Side-chain edits in a minibinder against Nocardia RNA polymerase subunit beta

A surface that combines exposed hydrophobic side chains with arginine-rich loops poses a double problem: a binder must cover the nonpolar part while compensating for any charged or polar group it strips of water. The surface here belongs to the beta subunit of DNA-directed RNA polymerase from Nocardia, possibly a single domain of it, and the binder is a helical protein of 82 residues.

Target sequence: MAMVDDTLGAITMPAELAARVRLHMQRQGIRLGPIISHPRSSRWTWLVRPDIPDDVATFARLFRAQIAVARPGGEIALPSPVRRHRGFRCWSQAPADGYRPSGMVVLTAVDACGGLSRRHRC

Starting binder: SKKSKEELKAAYNRAQNYHIELYNIIDEESDEESELRSSIESFPSALAKKPKTVKKEGKKLIKKLGKKYKDPIEEMAEVAFQ

This is the structural model for those sequences.
């Protein structure tokens, strides 16, 4: 477990959206940084630099879109160095050199992929 | 019933962390329970829908997880439509 602080943040989103965000960032030449897969809940978590301001309207949109931004006092569950079970969280993109993208950059990519759109029906 | 701007910010900050904690619960389960996993997935899905749906799914989730999660789940449901 890692604590959210002034150097480490996280954004968790549905895996289907995350796959689109990953492709979008790659097309834009943006380094991905570390990404955790949560197979049991069908989610990915980006590890980011925590630069997302406290904005109620933004958080309301994220919350309704099933996107969570880890906040101070929260904990980030990291992959285990020892395998637990097949569905346990694992690295989709392993950390390499300490790089983490800006949280705002990741959220901008989410928005570009339509991840903040309100949906009533398919 | 009216929250100040600072109280609303604090509530959303807690709700963001609670949302992540729900997924950690799913990850940590040694046995996969389809009903528990389904219930945890249904509650965040309801956040995109209607207040009545969110309340209904929140009550189901509290019943499965226990009273420790009552206040966090009720707060998430409350802030979803502020």
């Amino acid at each position: 477990m890692a604590m959210v602080d002034d150097t480490l943040g996280a954004i968790t989103m549905p895996a289907e959206l995350a796959a689109r965000v990953r492709l979008h960032m790659q097309r834009q030449g943006i380094r991905l940084g570390p990404i955790i897969s949560h197979p049991r809940s069908s989610r990915w978590t980006w590890l980011v630099r925590p630069d997302i301001p406290d904005d109620v309207a933004t958080f309301a949109r994220l919350f309704r879109a099933q996107i969570a931004v880890a906040r101070p006092g929260g904990e980030i569950a990291l992959p285990s160095p020892v395998r637990r079970h097949r569905g346990f969280r694992c690295w989709s993109q392993a950390p390499a050199d300490g790089y983490r993208p800006s949280g705002m950059v990741v959220l901008t990519a989410v928005d570009a992929c339509g991840g903040l759109s309100r949906r009533h029906r398919c | 019933s009216k929250k100040s701007k600072e109280e609303l910010k604090a509530a959303y900050n807690r709700a963001q962390n609670y949302h992540i904690e729900l997924y950690n619960i799913i990850d940590e389960e040694s046995d996969e329970e389809s009903e528990l996993r389904s219930s945890i997935e249904s509650f965040p899905s309801a956040l995109a829908k209607k207040p009545k749906t969110v309340k209904k799914e929140g009550k189901k989730l509290i019943k499965k997880l226990g009273k420790k999660y009552k206040d966090p789940i009720e707060e998430m449901a409350e802030v979803a439509f502020q």

All structures, and all judgements of whether an edit raises, lowers or preserves binding, are computed rather than measured. Each trial modifies the best design so far, called the reference, and is compared with it. Edits always refer to the binder.

1. A15S+S30D. Ala15, in helix 1, packs on target Phe63, and Ser30, in the following loop, only grazes target Arg40. Once this variant is adopted, the binder is predicted to bind more tightly, and it becomes the reference. Ser15 keeps the Phe63 contact, Asp30 forms a backbone hydrogen bond with Arg40, and binder Asn13 gains a hydrogen bond to target Asp54. An acidic loop plausibly suits the nearby arginine, but neither edit is tested alone.

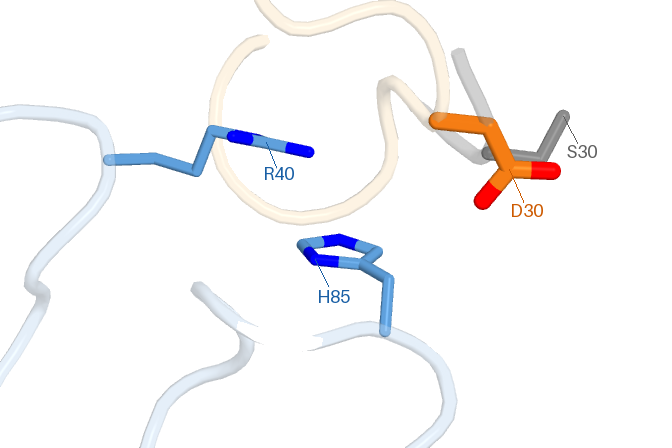
S30D beside target Arg40 and His85, with the old side chain gray, the new one orange and target residues blue. Only one of the repeated predictions is pictured each time, with dashes for its possible hydrogen bonds; the text counts only contacts that most of the models share.

2. I26A+E28V. Near the end of helix 1, Ile26 packs on target Arg40 and Ser41, while Glu28 forms salt bridges with target Arg84 and Arg89 and rests on Phe88. For target binding, the pair is predicted to be harmful, and it is discarded. Ala26 hardly reaches its partners, and Val28 makes only a backbone hydrogen bond with Arg40. Lost packing, lost charge pairing or both could be responsible.

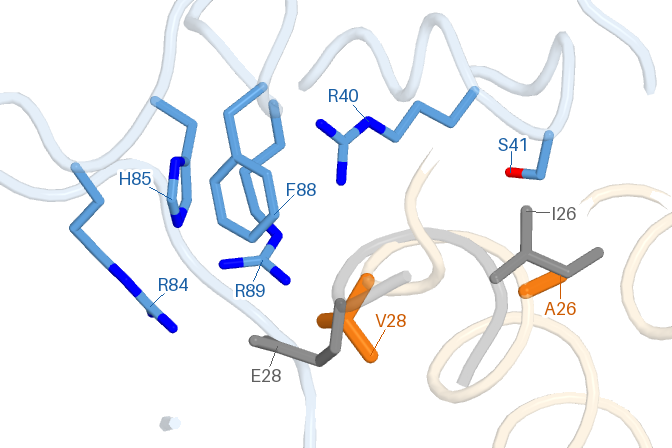
I26A+E28V with target Arg40, Ser41, Arg84, Phe88 and Arg89.

3. Y23K+E29R. Tyr23, in helix 1, packs on target Ser41 and Arg43 and hydrogen-bonds to the latter; the loop residue Glu29 makes backbone hydrogen bonds with target Arg40 and His85. With these edits, the modelled binder holds the target far less firmly, so the reference stands. No reliable bound arrangement emerges, leaving no new contacts to describe. Both edits bring positive charge toward target arginines, which makes repulsion a reasonable guess.

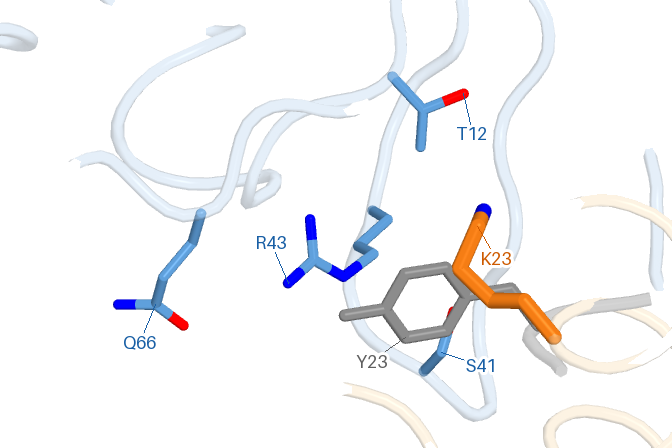
Y23K with target Thr12, Ser41, Arg43 and Gln66.

4. E28D. Glu28 pairs with target Arg84 and Arg89 and lies against Phe88. Once the edit is made, the predicted interaction is about as strong as in the reference, which is retained. Asp28, shorter by a methylene, keeps only the salt bridge with Arg89. An acid that reaches this arginine appears to suffice, with the Arg84 and Phe88 contacts dispensable.

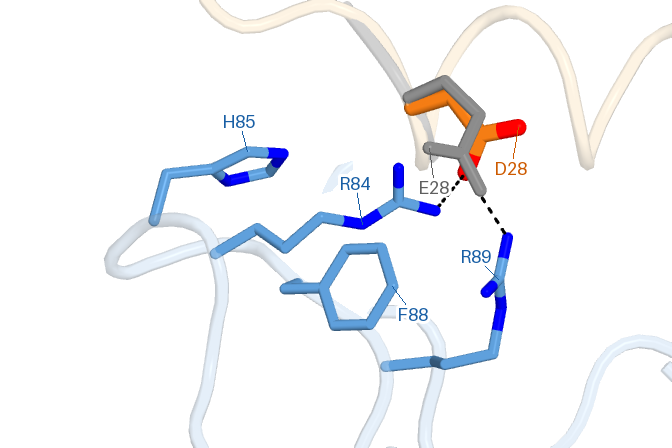
E28D with target Arg84, His85, Phe88 and Arg89.

5. D27W. Asp27, in helix 1, hydrogen-bonds to and packs on target His38, forms a salt bridge with Arg89 and makes a backbone hydrogen bond with His85. In predicted binding, the variant is impaired, and it is dropped. Trp27 packs on target Thr12, His38 and Ala77, hydrogen-bonds to Ser41 and makes a backbone hydrogen bond with Arg89. The added surface apparently cannot replace a small carboxylate matched to histidine and arginine.

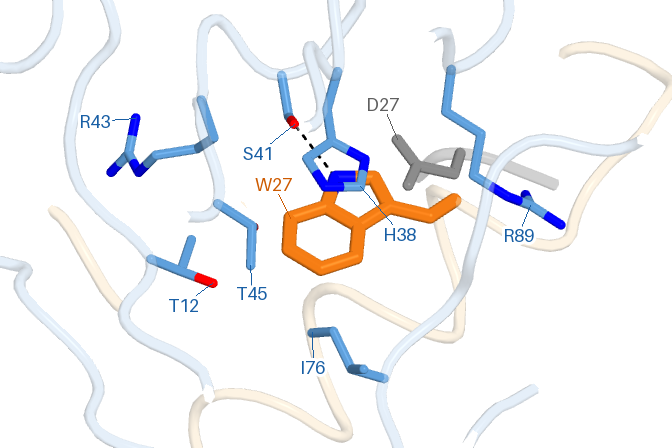
D27W with target Thr12, His38, Ser41, Arg43 and Arg89.

6. V79T. Val79, in helix 4, packs on target Phe63. On adopting this edit, the binder is expected to bind more tightly, and the variant becomes the reference. Thr79 packs on target Phe59 instead, as does binder Ser15, while binder Tyr12 leaves target Ala60 and gains Asp54 and Arg71. Threonine keeps valine's branched shape but adds a hydroxyl, which may let the helices settle differently on the aromatic patch.

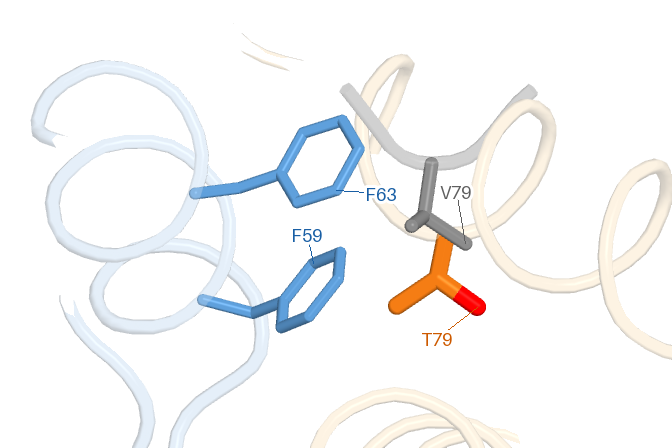
V79T with target Phe59 and Phe63.

7. K9I. Lys9, early in helix 1, packs on target Asp54. For binding, the edit is computed to be detrimental, and it is not kept. Ile9 touches both Asp54 and Val56 of the target, while binder Tyr12 shifts from target Asp54 and Arg71 to Ala60 and Phe63. The extra nonpolar contact brings no benefit, and the contacts do not clearly explain the decline.

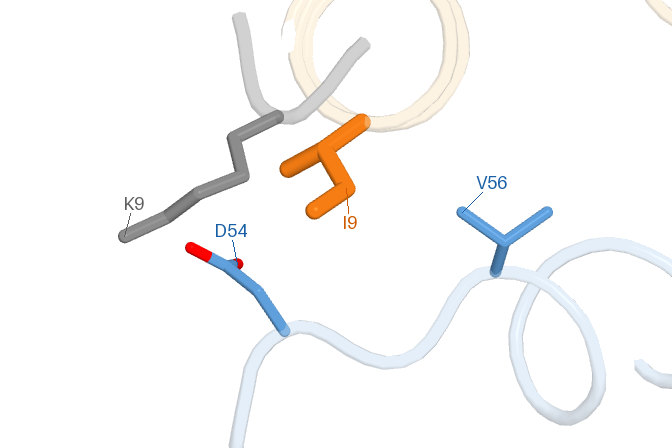
K9I with target Asp54 and Val56.

8. K3L+P44L. Lys3, in the N-terminal loop, has no persistent target contact; Pro44, in helix 2, packs on target Phe63 and Gln66. With this pair, the binder is predicted to hold the target more firmly, and both edits enter the reference. Leu3 also lacks steady contact, and Leu44 merely brushes Gln66. Binder Lys9 regains target Val56, and Tyr12 moves onto target Ala60 and Phe63. The benefit may be indirect, perhaps because removing proline steadies helix 2, but the edits are not separated.

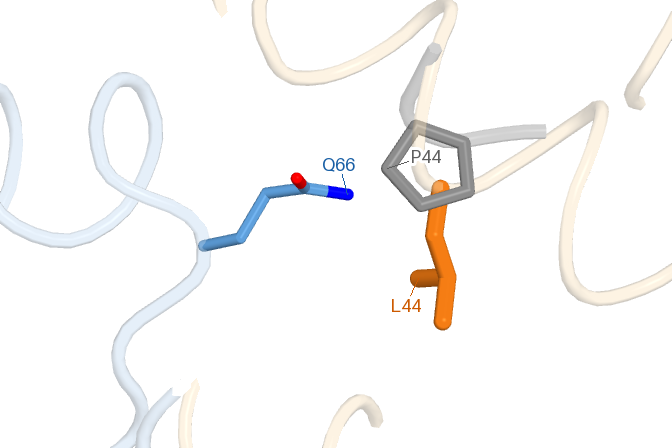
P44L with target Gln66, the old binder being superposed on the new pose.

9. E29K. Glu29 makes backbone hydrogen bonds with target Arg40 and His85. Once the edit is made, the modelled interaction is undermined, and the reference is unchanged. Lys29 retains only the Arg40 bond. In the same binder loop, Asp30 and Glu32 lose their bonds to Arg40, although Asp31 gains a salt bridge with it. As in trial 3, positive charge probably sits poorly in a loop facing a basic surface.

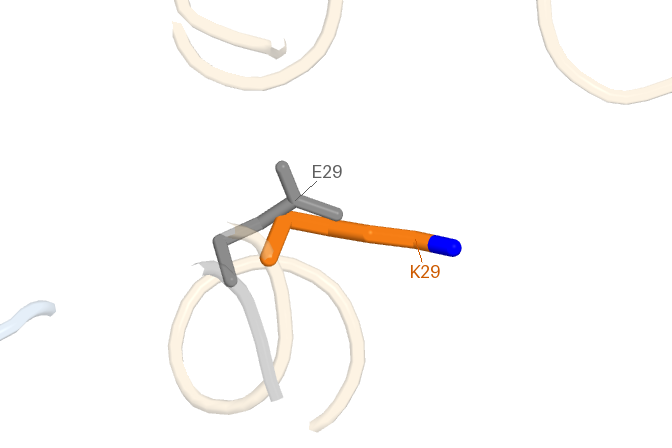
E29K, with no target residue close enough to be drawn.

10. L8F+N17L. Both positions lie in helix 1: Leu8 packs on target Val56, and Asn17 packs on target Arg71 and hydrogen-bonds to its backbone. In terms of computed binding, the variant is severely impaired and is rejected. Phe8 scarcely meets Val56, and Leu17 keeps the packing but cannot make the hydrogen bond. An unsatisfied backbone group on the target or a poorly fitting ring could each contribute.

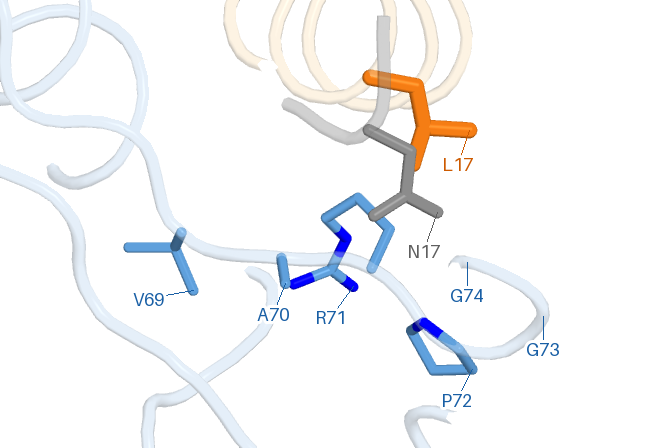
N17L with the target loop from Val69 to Gly74, including Arg71.

11. Q16K+E28Y. Gln16, midway along helix 1, packs on target Phe59 and Arg71 and hydrogen-bonds to the backbone of Val69; Glu28 engages target Arg84, Phe88 and Arg89. With this variant adopted, the binder is predicted to bind much more loosely, so the reference remains. Lys16 stays on Arg71 and forms a salt bridge with target Asp54 but gives up Val69 and Phe59. Tyr28 only skims target Arg40 and Arg89. The new ion pair seemingly cannot offset the combined losses.

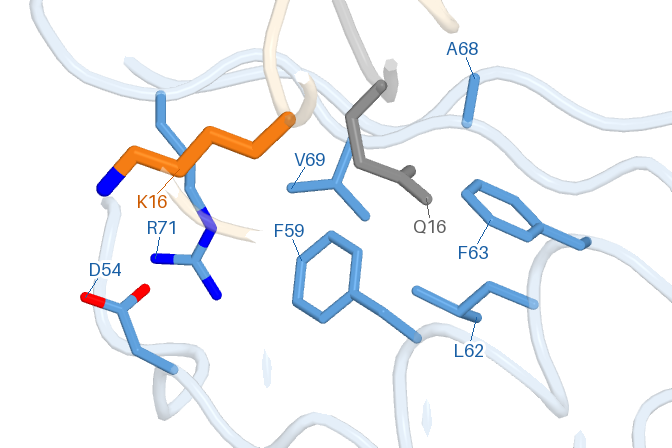
Q16K with target Asp54, Phe59, Val69 and Arg71.

12. K9I+E28D. Lys9 now packs on target Asp54 and Val56, and Glu28 still contacts target Arg84, Phe88 and Arg89. For predicted binding, the combination is essentially inconsequential, and it is not carried forward. Ile9 touches only Asp54, and Asp28 pairs with Arg89, while binder Asp27 exchanges its Arg89 salt bridge for hydrogen bonds to target Ser41. As in trial 4, keeping an acid at position 28 seems sufficient.

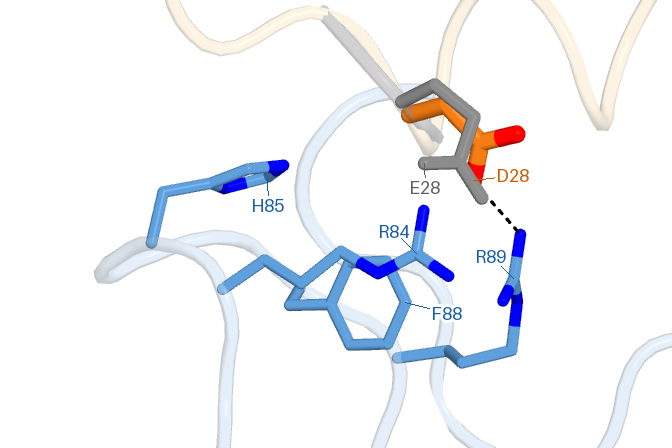
E28D with target Arg84, His85, Phe88 and Arg89.

13. K9H+I26D. Lys9 lies against target Asp54 and Val56, and Ile26 against target Arg40 and Ser41. With these edits, the binder is expected to hold the target far less firmly, and they are discarded. His9 keeps its packing and hydrogen-bonds to the Asp54 backbone. Asp26 bonds to the Ser41 backbone but leaves Arg40, and binder Asp27 and Glu29 lose their links to target His85. Disturbance around position 26 is a plausible cause, though His9 cannot be excluded.

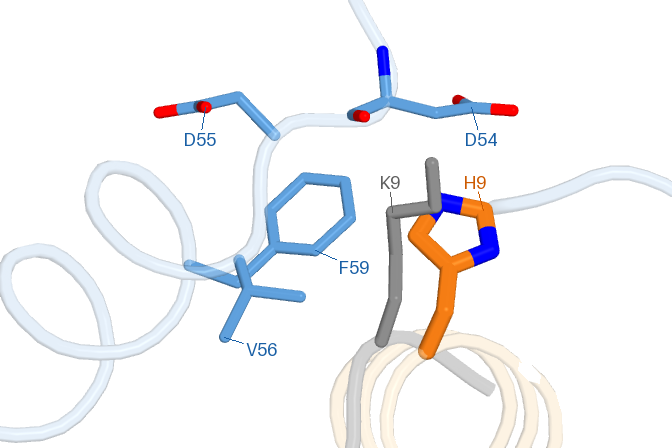
K9H with target Asp54, Asp55, Val56 and Phe59.

14. Y23L+I26A. Tyr23 packs on target Thr12 and Arg43 and hydrogen-bonds to Arg43; Ile26 covers target Arg40 and Ser41. Once both edits are made, the computed interaction is weakened, and the reference is retained. Leu23 preserves the packing without the hydrogen bond, and Ala26 has no lasting contact. The decline recalls trial 2, which shares I26A, but the missing tyrosine hydroxyl may matter too.

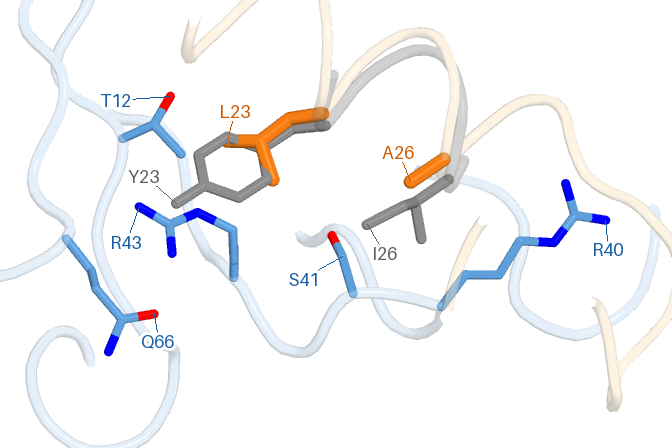
Y23L+I26A with target Thr12, Arg40, Ser41 and Arg43.

15. D27L+F81I. Asp27 engages target His38, His85 and Arg89, and Phe81, in the C-terminal loop, packs on target Arg64. As for predicted binding, the variant is greatly impaired and is dropped. Neither new residue holds a steady contact, and binder Glu28 loses its salt bridge with target Arg84. Removal of the Asp27 carboxylate probably contributes, given trial 5, and loss of the ring against Arg64 may add to the cost.

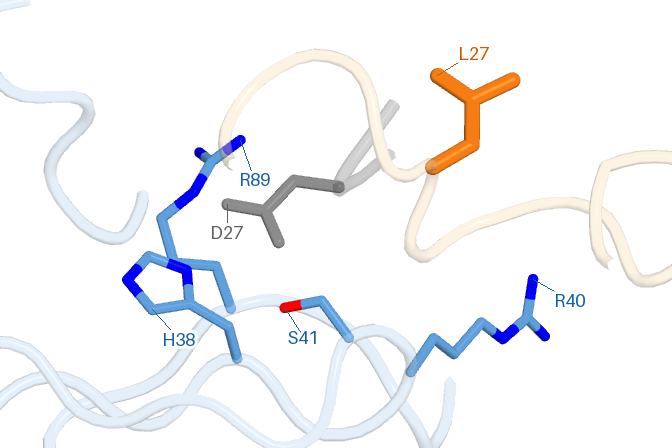
D27L with target His38, Arg40, Ser41 and Arg89.

16. L8P+R37Y. Leu8 packs on target Val56, whereas Arg37, in helix 2, has only marginal contact with target Arg40. Once this variant is adopted, the modelled binder binds more loosely, so the reference stands. Pro8 largely withdraws from Val56, binder Lys9 loses it too, and Tyr37 only brushes target Arg40 and Ser41. Proline lacks a backbone amide hydrogen and may distort helix 1, although its effect is not isolated.

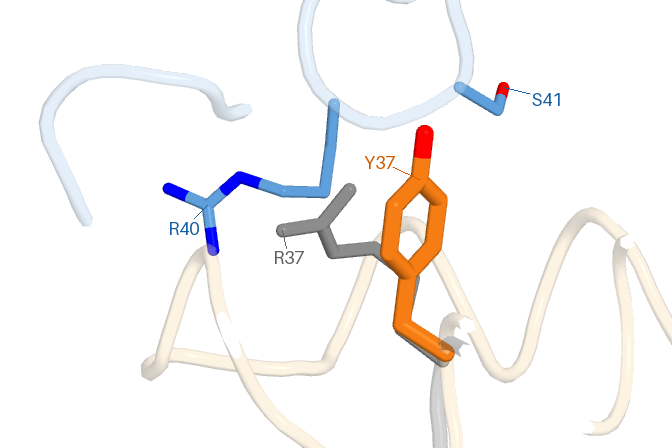
R37Y with target Arg40 and Ser41.

17. K9I. Lys9 packs on target Asp54 and Val56 in the present reference, which differs from that of trial 7. For binding, the edit is predicted to make little difference, and it is not kept. Ile9 contacts Asp54 alone, and binder His19 leaves target Phe63. Since the same edit is unfavorable in trial 7, its effect appears to depend on the rest of the binder, with no gain in either setting.

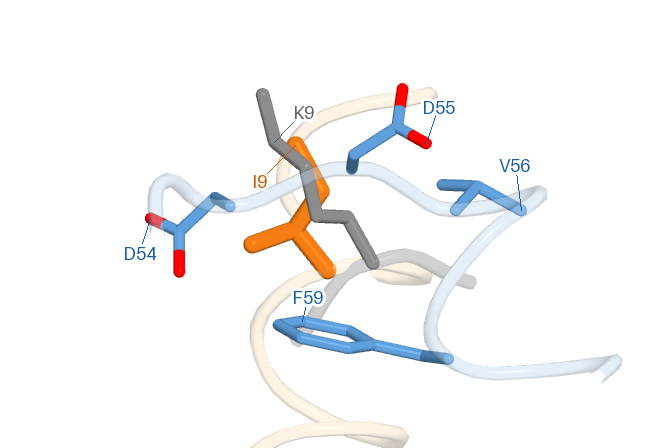
K9I with target Asp54, Asp55, Val56 and Phe59.

18. D27T+L47F. Asp27 bonds with target His38, His85 and Arg89, and Leu47, in helix 2, lightly touches target Phe63 and Arg64. With this pair, the binder is computed to hold the target much less firmly, and the reference is kept. Thr27 retains only packing on His38, while Phe47 packs on Phe63. A neutral hydroxyl seems a poor substitute for the carboxylate, though the larger ring at position 47 may share responsibility.

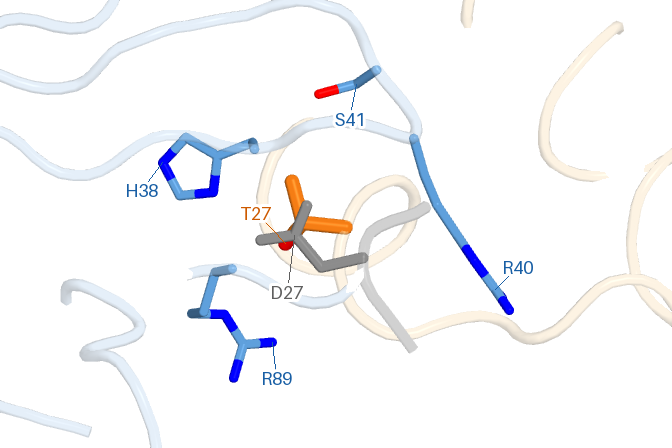
D27T with target His38, Arg40, Ser41 and Arg89.

The best design is the reference established in trial 8, carrying K3L+A15S+S30D+P44L+V79T. Its interface is modelled with confidence, and it is predicted to bind far better than the starting design.

Final binder: SKLSKEELKAAYNRSQNYHIELYNIIDEEDDEESELRSSIESFLSALAKKPKTVKKEGKKLIKKLGKKYKDPIEEMAETAFQ

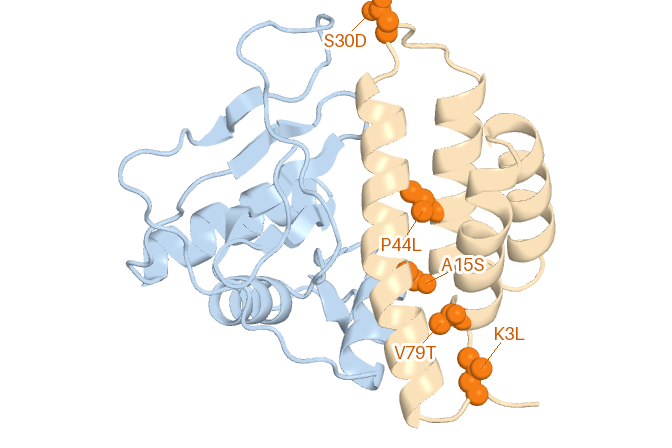
The whole final complex, with the target pale blue, the binder pale orange and side chains that differ from the start as orange spheres.

Against this target, the predictions favor a long helix running from a nonpolar patch to a basic one. Binder Leu8, Tyr12, Ser15, His19 and Ala80 cover the patch formed by target Val56, Phe59, Ala60 and Phe63, with threonine preferred to valine at nearby position 79. Midway, the amides of binder Gln16 and Asn17 satisfy the target backbone at Val69 and Arg71. Further along, binder Tyr23 offers a ring and hydroxyl to target Arg43, and Ile26 offers aliphatic bulk to target Arg40 and Ser41. Support for positions 8, 16, 17, 23 and 26 comes only from paired edits.

At the basic end, the predictions favor acids: aspartate at binder position 27 for target His38 and Arg89, glutamate or aspartate at 28 for Arg89, and an acidic loop near Arg40. They disfavor positive charge at position 29, neutral replacements at 27 or 28, and trading established hydrogen bonds for hydrophobic bulk.